# A nanobody on the helices of a DUF2508 family protein

The surface covered by this nanobody belonged to a DUF2508 family protein. It was largely helical, with acidic side chains set among aromatic and aliphatic ones. All structures and binding changes described here were computed, and none was checked by measurement.

Target sequence: MKILLEKLEKLERAEELANRAEADYISEPENEEFEKIFDRAYQNEFAAYDDLAKYIVQITSGEIDEKAARKLIHTKRNELKSLLQA

Starting nanobody: QVKLEESGGGSVQAGGSLRLSCAASGHISGIYTMGWFRQVPGKEREGVARIFIRMGSPWYADSVRDRFTISQDNAKNTVYLQMNSLKLEDTAIYYCTLIAGRPNSPRLLYDVWGQGTQVTVSS

The predicted pose of the binder on its target:
Amino acid sequence: MKILLEKLEKLERAEELANRAEADYISEPENEEFEKIFDRAYQNEFAAYDDLAKYIVQITSGEIDEKAARKLIHTKRNELKSLLQA
Amino acid sequence: QVKLEESGGGSVQAGGSLRLSCAASGHISGIYTMGWFRQVPGKEREGVARIFIRMGSPWYADSVRDRFTISQDNAKNTVYLQMNSLKLEDTAIYYCTLIAGRPNSPRLLYDVWGQGTQVTVSS
């Protein structure tokens, strides 16, 4: 359970950074540094999301496949956090 | 060359619901994100919601979290924004946005904006 919480927090940090980087890029699309930062942040969020989804599959012994794990992350995130912090 | 077709705006009473849609068409090679910004006249644009197309992961501004839902139909390059429990402060012009990679250099990005659609919430 602590590993699941750590991976979820990593994903949330990556999402926050990607959102900020997206906003920066949109404000100044010709800025090559903002473009590079957003591309990297996008790839980092994808990696963190993938890692969490695979971990959920692993700890449920495959009873939840990757598609279902992604849906759980999208729809039940606050519920998952409450349970893990209790 | 890439065009965004927006629909679904209008007027509604506070507490009501609206559903926006945005369809991308044209010469599109790879979409990073689709989503919505909004602007109250005289103020800066602010992000509302976006979805990272490959992951399907949504992001929401704090002011709309739990009231708005973004979803995608990848077969149609279309995203939807379901707006529930609308408040007077949600009144704005809503712009669909898209960020994608260029066909010949996918790490070189470009953005596309819709013409905007008015959402008006009244008491």

Numbering runs sequentially along each chain. Substituted residues are the binder's, and the partners they contacted are the target's. Each candidate was compared with the template, the best design up to that point.

## Candidate 1

The substitutions were I to W at position 31 (CDR1) and L to S at position 108 (CDR3). The starting design had no reliable binding mode, so neither old residue had known partners. The candidate was expected to be a weaker binder. It too lacked a dependable pose, leaving no contacts to explain the decline.

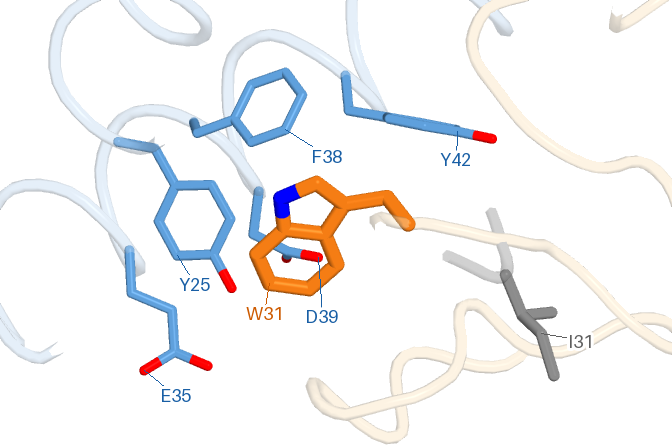
I to W at position 31, overlaid near target Y25, F38 and Y42, with the old side chain gray, the new one orange and target residues blue. Throughout, dashed lines are the polar contacts of just the one model drawn; the description keeps to bonds found in a majority of the models.

## Candidate 2

In CDR2 of the starting design, still without defined contacts, F became R at position 52 and R became A at position 54. The pair was predicted to boost binding greatly and became the template. R52 formed salt bridges with E22 and E45, hydrogen-bonded to N19 and the A18 backbone, and lay against Y42. A54 rested on F46. A cation plausibly suited the glutamates and a methyl group the aromatic ring, but the two effects were not separated.

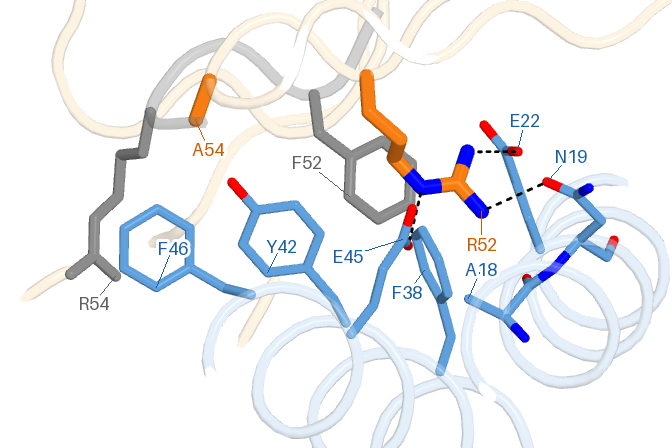
F to R at position 52 and R to A at position 54, with target E22, Y42, E45 and F46.

## Candidate 3

This candidate combined M to H at position 55 (CDR2) with L to K at position 109 (CDR3). M55 had nestled among Y42, E45, F46 and Y49, and L109 against Y25, E35 and F38. A much weaker binder was expected, and no credible pose remained. Both substitutions put polar groups into aromatic surroundings, so either could have been responsible.

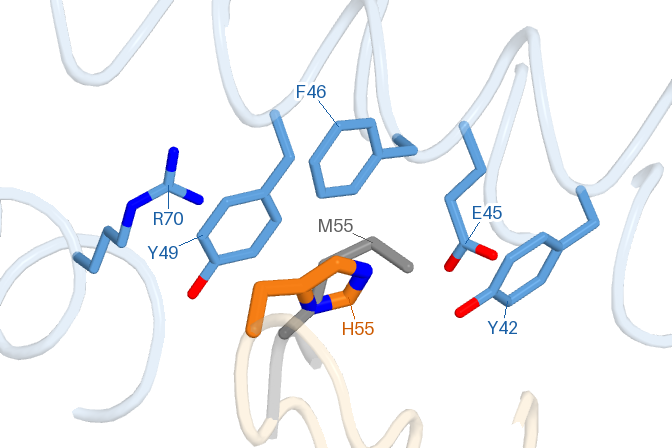
M to H at position 55, with target Y42, F46 and Y49.

## Candidate 4

Y was changed to R at position 32 (CDR1), and R to E at position 52. Y32 had lain against F38, D39 and Y42, hydrogen-bonding to D39 and Q43, while R52 bridged E22 and E45. Predicted binding fell sharply, and the complex could not be modelled reliably. Charge repulsion at position 52 and loss of the ring at 32 were both plausible causes.

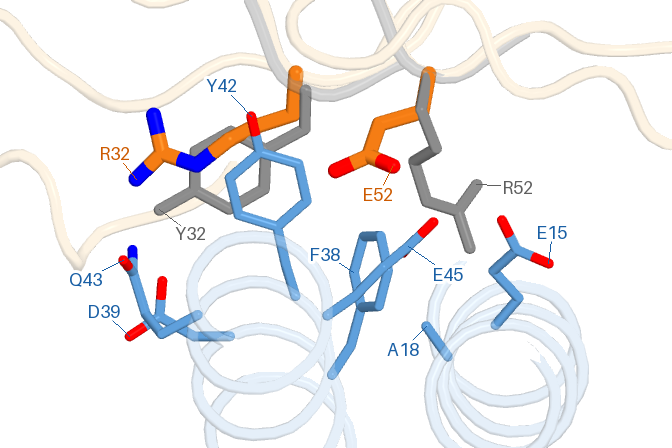
Y to R at position 32 and R to E at position 52, placed on the template's pose near target D39, Y42 and E45.

## Candidate 5

The substitutions were T to W at position 33 (CDR1) and R to Y at position 52. Both old residues had engaged E22, by a hydrogen bond and a salt bridge respectively. The pair was predicted to diminish binding greatly. No firm pose emerged, perhaps because two bulky rings crowded E22 while removing its partners.

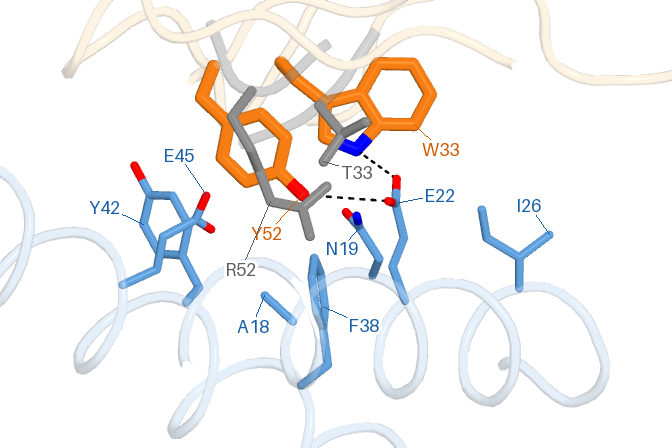
T to W at position 33 and R to Y at position 52, with target N19, E22 and Y42.

## Candidate 6

R became W at position 107 (CDR3). The arginine had paired with E35, touched E32 and hydrogen-bonded to the P29 backbone. Expected binding was essentially unchanged, and the template was retained. The nanobody shifted, bringing W107 onto F46 and binder I31 onto E45 and Y49, while binder Y32 lost its hydrogen bonds. Gains and losses apparently cancelled.

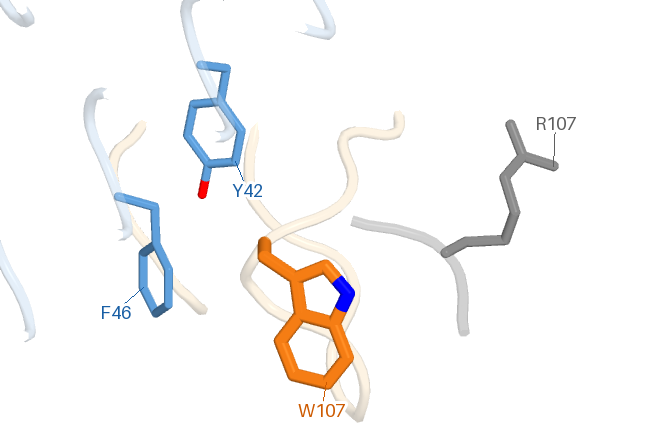
R to W at position 107, overlaid near target Y42 and F46.

## Candidate 7

Y to G at position 32 removed the side chain that had contacted F38, D39, Y42 and Q43. The result was expected to be a weaker binder. Glycine only grazed Y42, and binder M55 lost its backbone hydrogen bond to Y49. The tyrosine's combination of ring and hydroxyl probably suited this partly aromatic, partly polar patch.

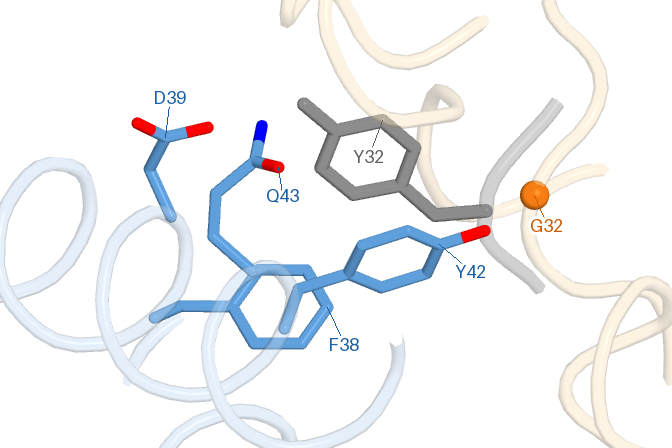
Y to G at position 32, with target F38, D39, Y42 and Q43.

## Candidate 8

At position 50 (CDR2), R was replaced by Y. The arginine had formed a salt bridge with E22. This substitution was predicted to diminish binding severely. Y50 met I26 instead, the pose moved, and binder W59 lost contact with N19. The charge pair had likely helped hold CDR2 in register.

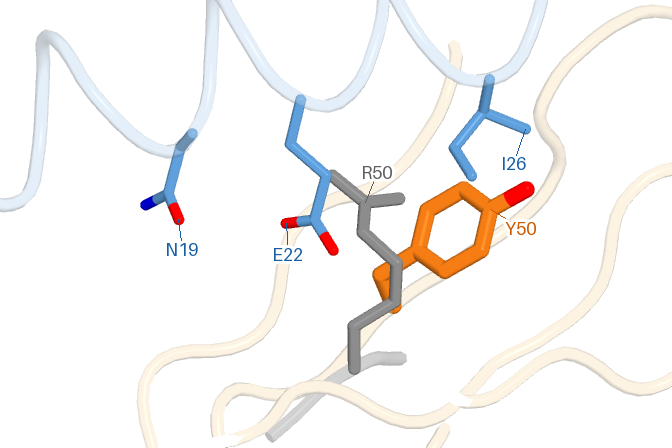
R to Y at position 50, with target N19, E22 and I26.

## Candidate 9

L became D at position 108, where leucine had leaned on E35, K36 and D39 and made a backbone hydrogen bond to E35. Predicted binding stayed about level, and the template stood. D108 merely brushed Y42 and Q43. Binder R50 gained a hydrogen bond to N19, but several other CDR2 contacts disappeared. The contacts did not readily explain this tolerance.

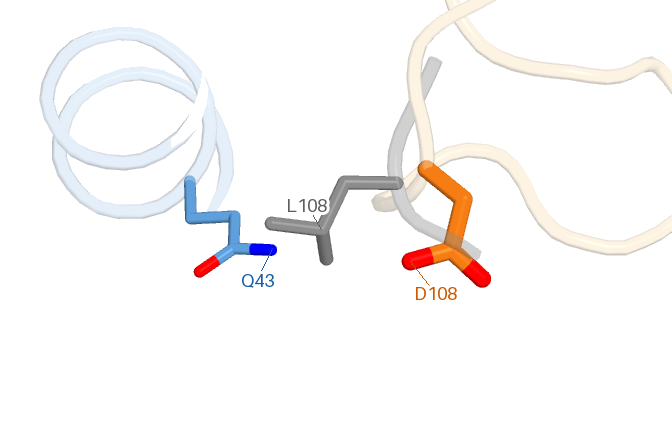
L to D at position 108, overlaid near target Q43.

## Candidate 10

R to P at position 52 accompanied I to V at position 99 (CDR3). R52 had bridged the two glutamates, and I99 had fitted against E22, Y25, I26 and F38. A far weaker binder was expected, with no trustworthy pose. Proline may have distorted CDR2, and valine may have left a gap.

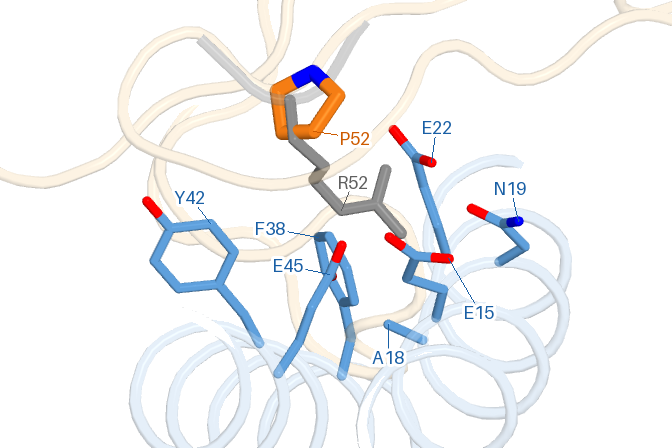
R to P at position 52, placed on the template's pose near target E22, Y42 and E45.

## Candidate 11

The substitutions were R to Y at position 50, formerly paired with E22, and L to A at position 109, formerly against Y25, E35 and F38. They were predicted to diminish binding greatly, and no convincing pose survived. Y50 alone had already been very costly, so the alanine's share was uncertain.

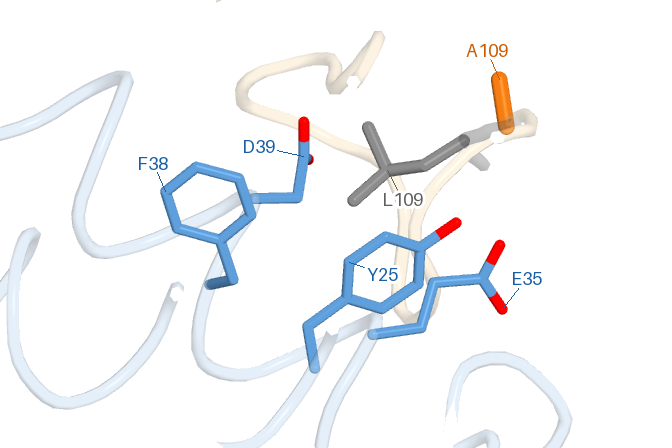
L to A at position 109, placed on the template's pose near target Y25, E35 and F38.

## Candidate 12

D was changed to L at position 111 (CDR3), where aspartate had touched only P29. The candidate was expected to be a stronger binder and became the template. L111 kept P29 and also reached Y25 and I26. Leucine probably covered this nonpolar patch without the cost of stripping water from a carboxylate.

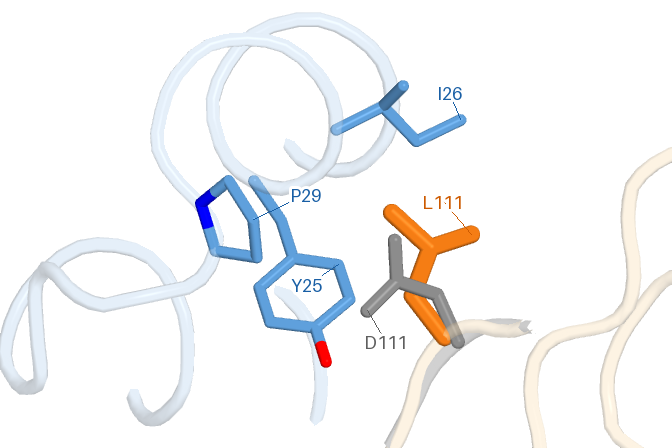
D to L at position 111, with target Y25, I26 and P29.

## Candidate 13

Y to G at position 32 was combined with S to N at position 57 (CDR2). Y32 had spanned F38, D39, Y42 and Q43, and S57 had hydrogen-bonded to E45. Together they were predicted to diminish binding. N57 hydrogen-bonded to E15, E45, H74 and R77, but G32 scarcely reached Y42 and binder T33 lost E22. The missing tyrosine could account for the decline, as in candidate 7.

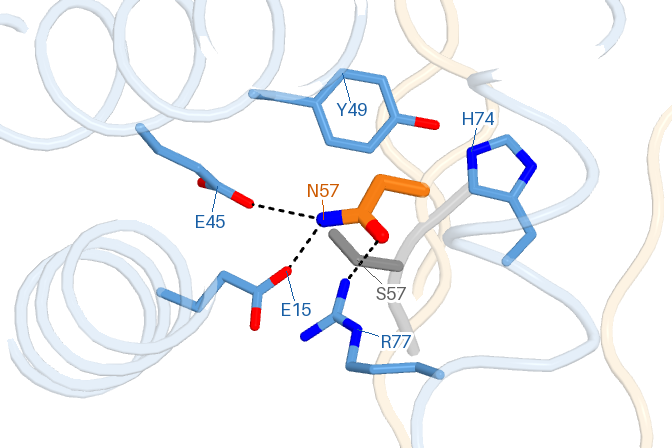
S to N at position 57, with target E15, E45, H74 and R77.

## Candidate 14

R became S at position 52, where arginine had contacted A18, N19, E22, Y42 and E45. The candidate was expected to be a much weaker binder. It had no reliable pose, presumably because serine could neither cover Y42 nor offset the nearby negative charge.

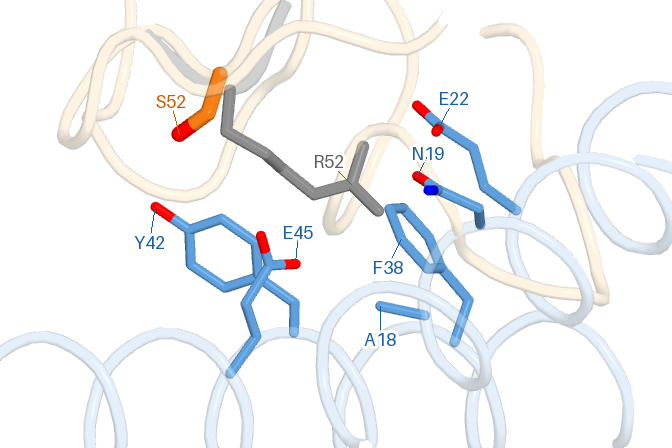
R to S at position 52, placed on the template's pose near target E22, Y42 and E45.

## Candidate 15

The substitutions were R to F at position 52 and S to R at position 57. Both old residues had engaged E45, and R52 also E22 and N19. The pair was predicted to boost binding and became the template. F52 settled against A18 and Y42, while R57 formed salt bridges with E15 and E45 and hydrogen-bonded to N19. The backbones of binder Y32, I53 and A54 gained hydrogen bonds to Y42.

R57 seemingly took over the charge pairing, freeing position 52 for nonpolar packing. The poorly faring E, Y, P and S variants had all lacked this second arginine, though neither substitution here was tried alone.

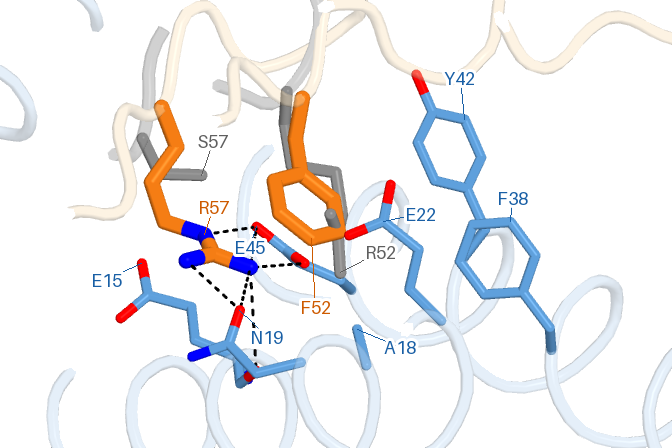
R to F at position 52 and S to R at position 57, with target E15, A18, Y42 and E45.

## Candidate 16

A to G at position 54 came with I to L at position 99. A54 had touched Y42 and F46, and I99 had touched E22, Y25, I26 and F38. A far weaker binder was expected. G54 kept only its backbone hydrogen bond to Y42, and L99 lost E22 and I26. Both sites may have depended on exact shape, but their contributions could not be separated.

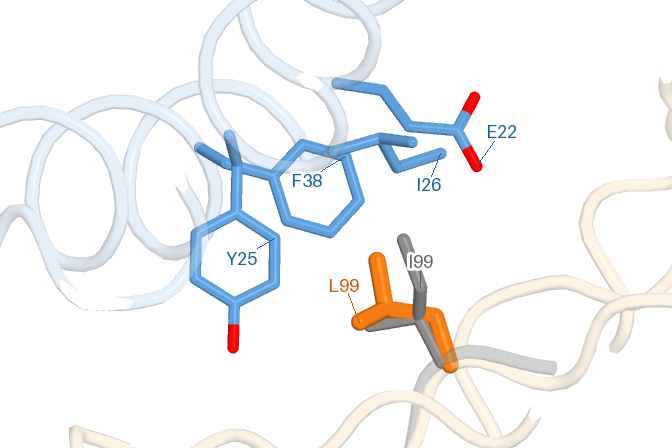
I to L at position 99, with target E22, Y25, I26 and F38.

## What the target favored

Candidate 15 was the best design overall, predicted to bind far more strongly than the start and in a well-defined pose. It carried A54, R57 and L111, with position 52 returned to its original phenylalanine.

Final nanobody: QVKLEESGGGSVQAGGSLRLSCAASGHISGIYTMGWFRQVPGKEREGVARIFIAMGRPWYADSVRDRFTISQDNAKNTVYLQMNSLKLEDTAIYYCTLIAGRPNSPRLLYLVWGQGTQVTVSS

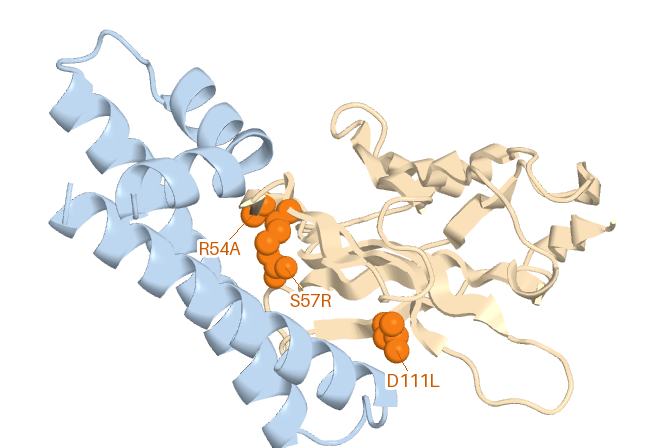
The final complex, with the target pale blue, the binder pale orange and side chains differing from the start as orange spheres.

The predictions favored positive charge in CDR2 facing the target's glutamates: R50 for E22, and an arginine for E45, at position 52 or, in the best design, at 57. Around target Y42 and F46, they favored the binder's aromatic Y32 and F52, small A54 and flexible M55. Target Y25, I26, P29 and F38 suited the aliphatic I99, L109 and L111 of CDR3. Support for positions 54, 55, 99 and 109 came only from paired substitutions, while 107 and 108 each tolerated a very different side chain.

The predictions argued against removing an arginine facing the glutamates without a replacement, stripping the ring from position 32, or placing a carboxylate beside the nonpolar patch at target I26 and P29.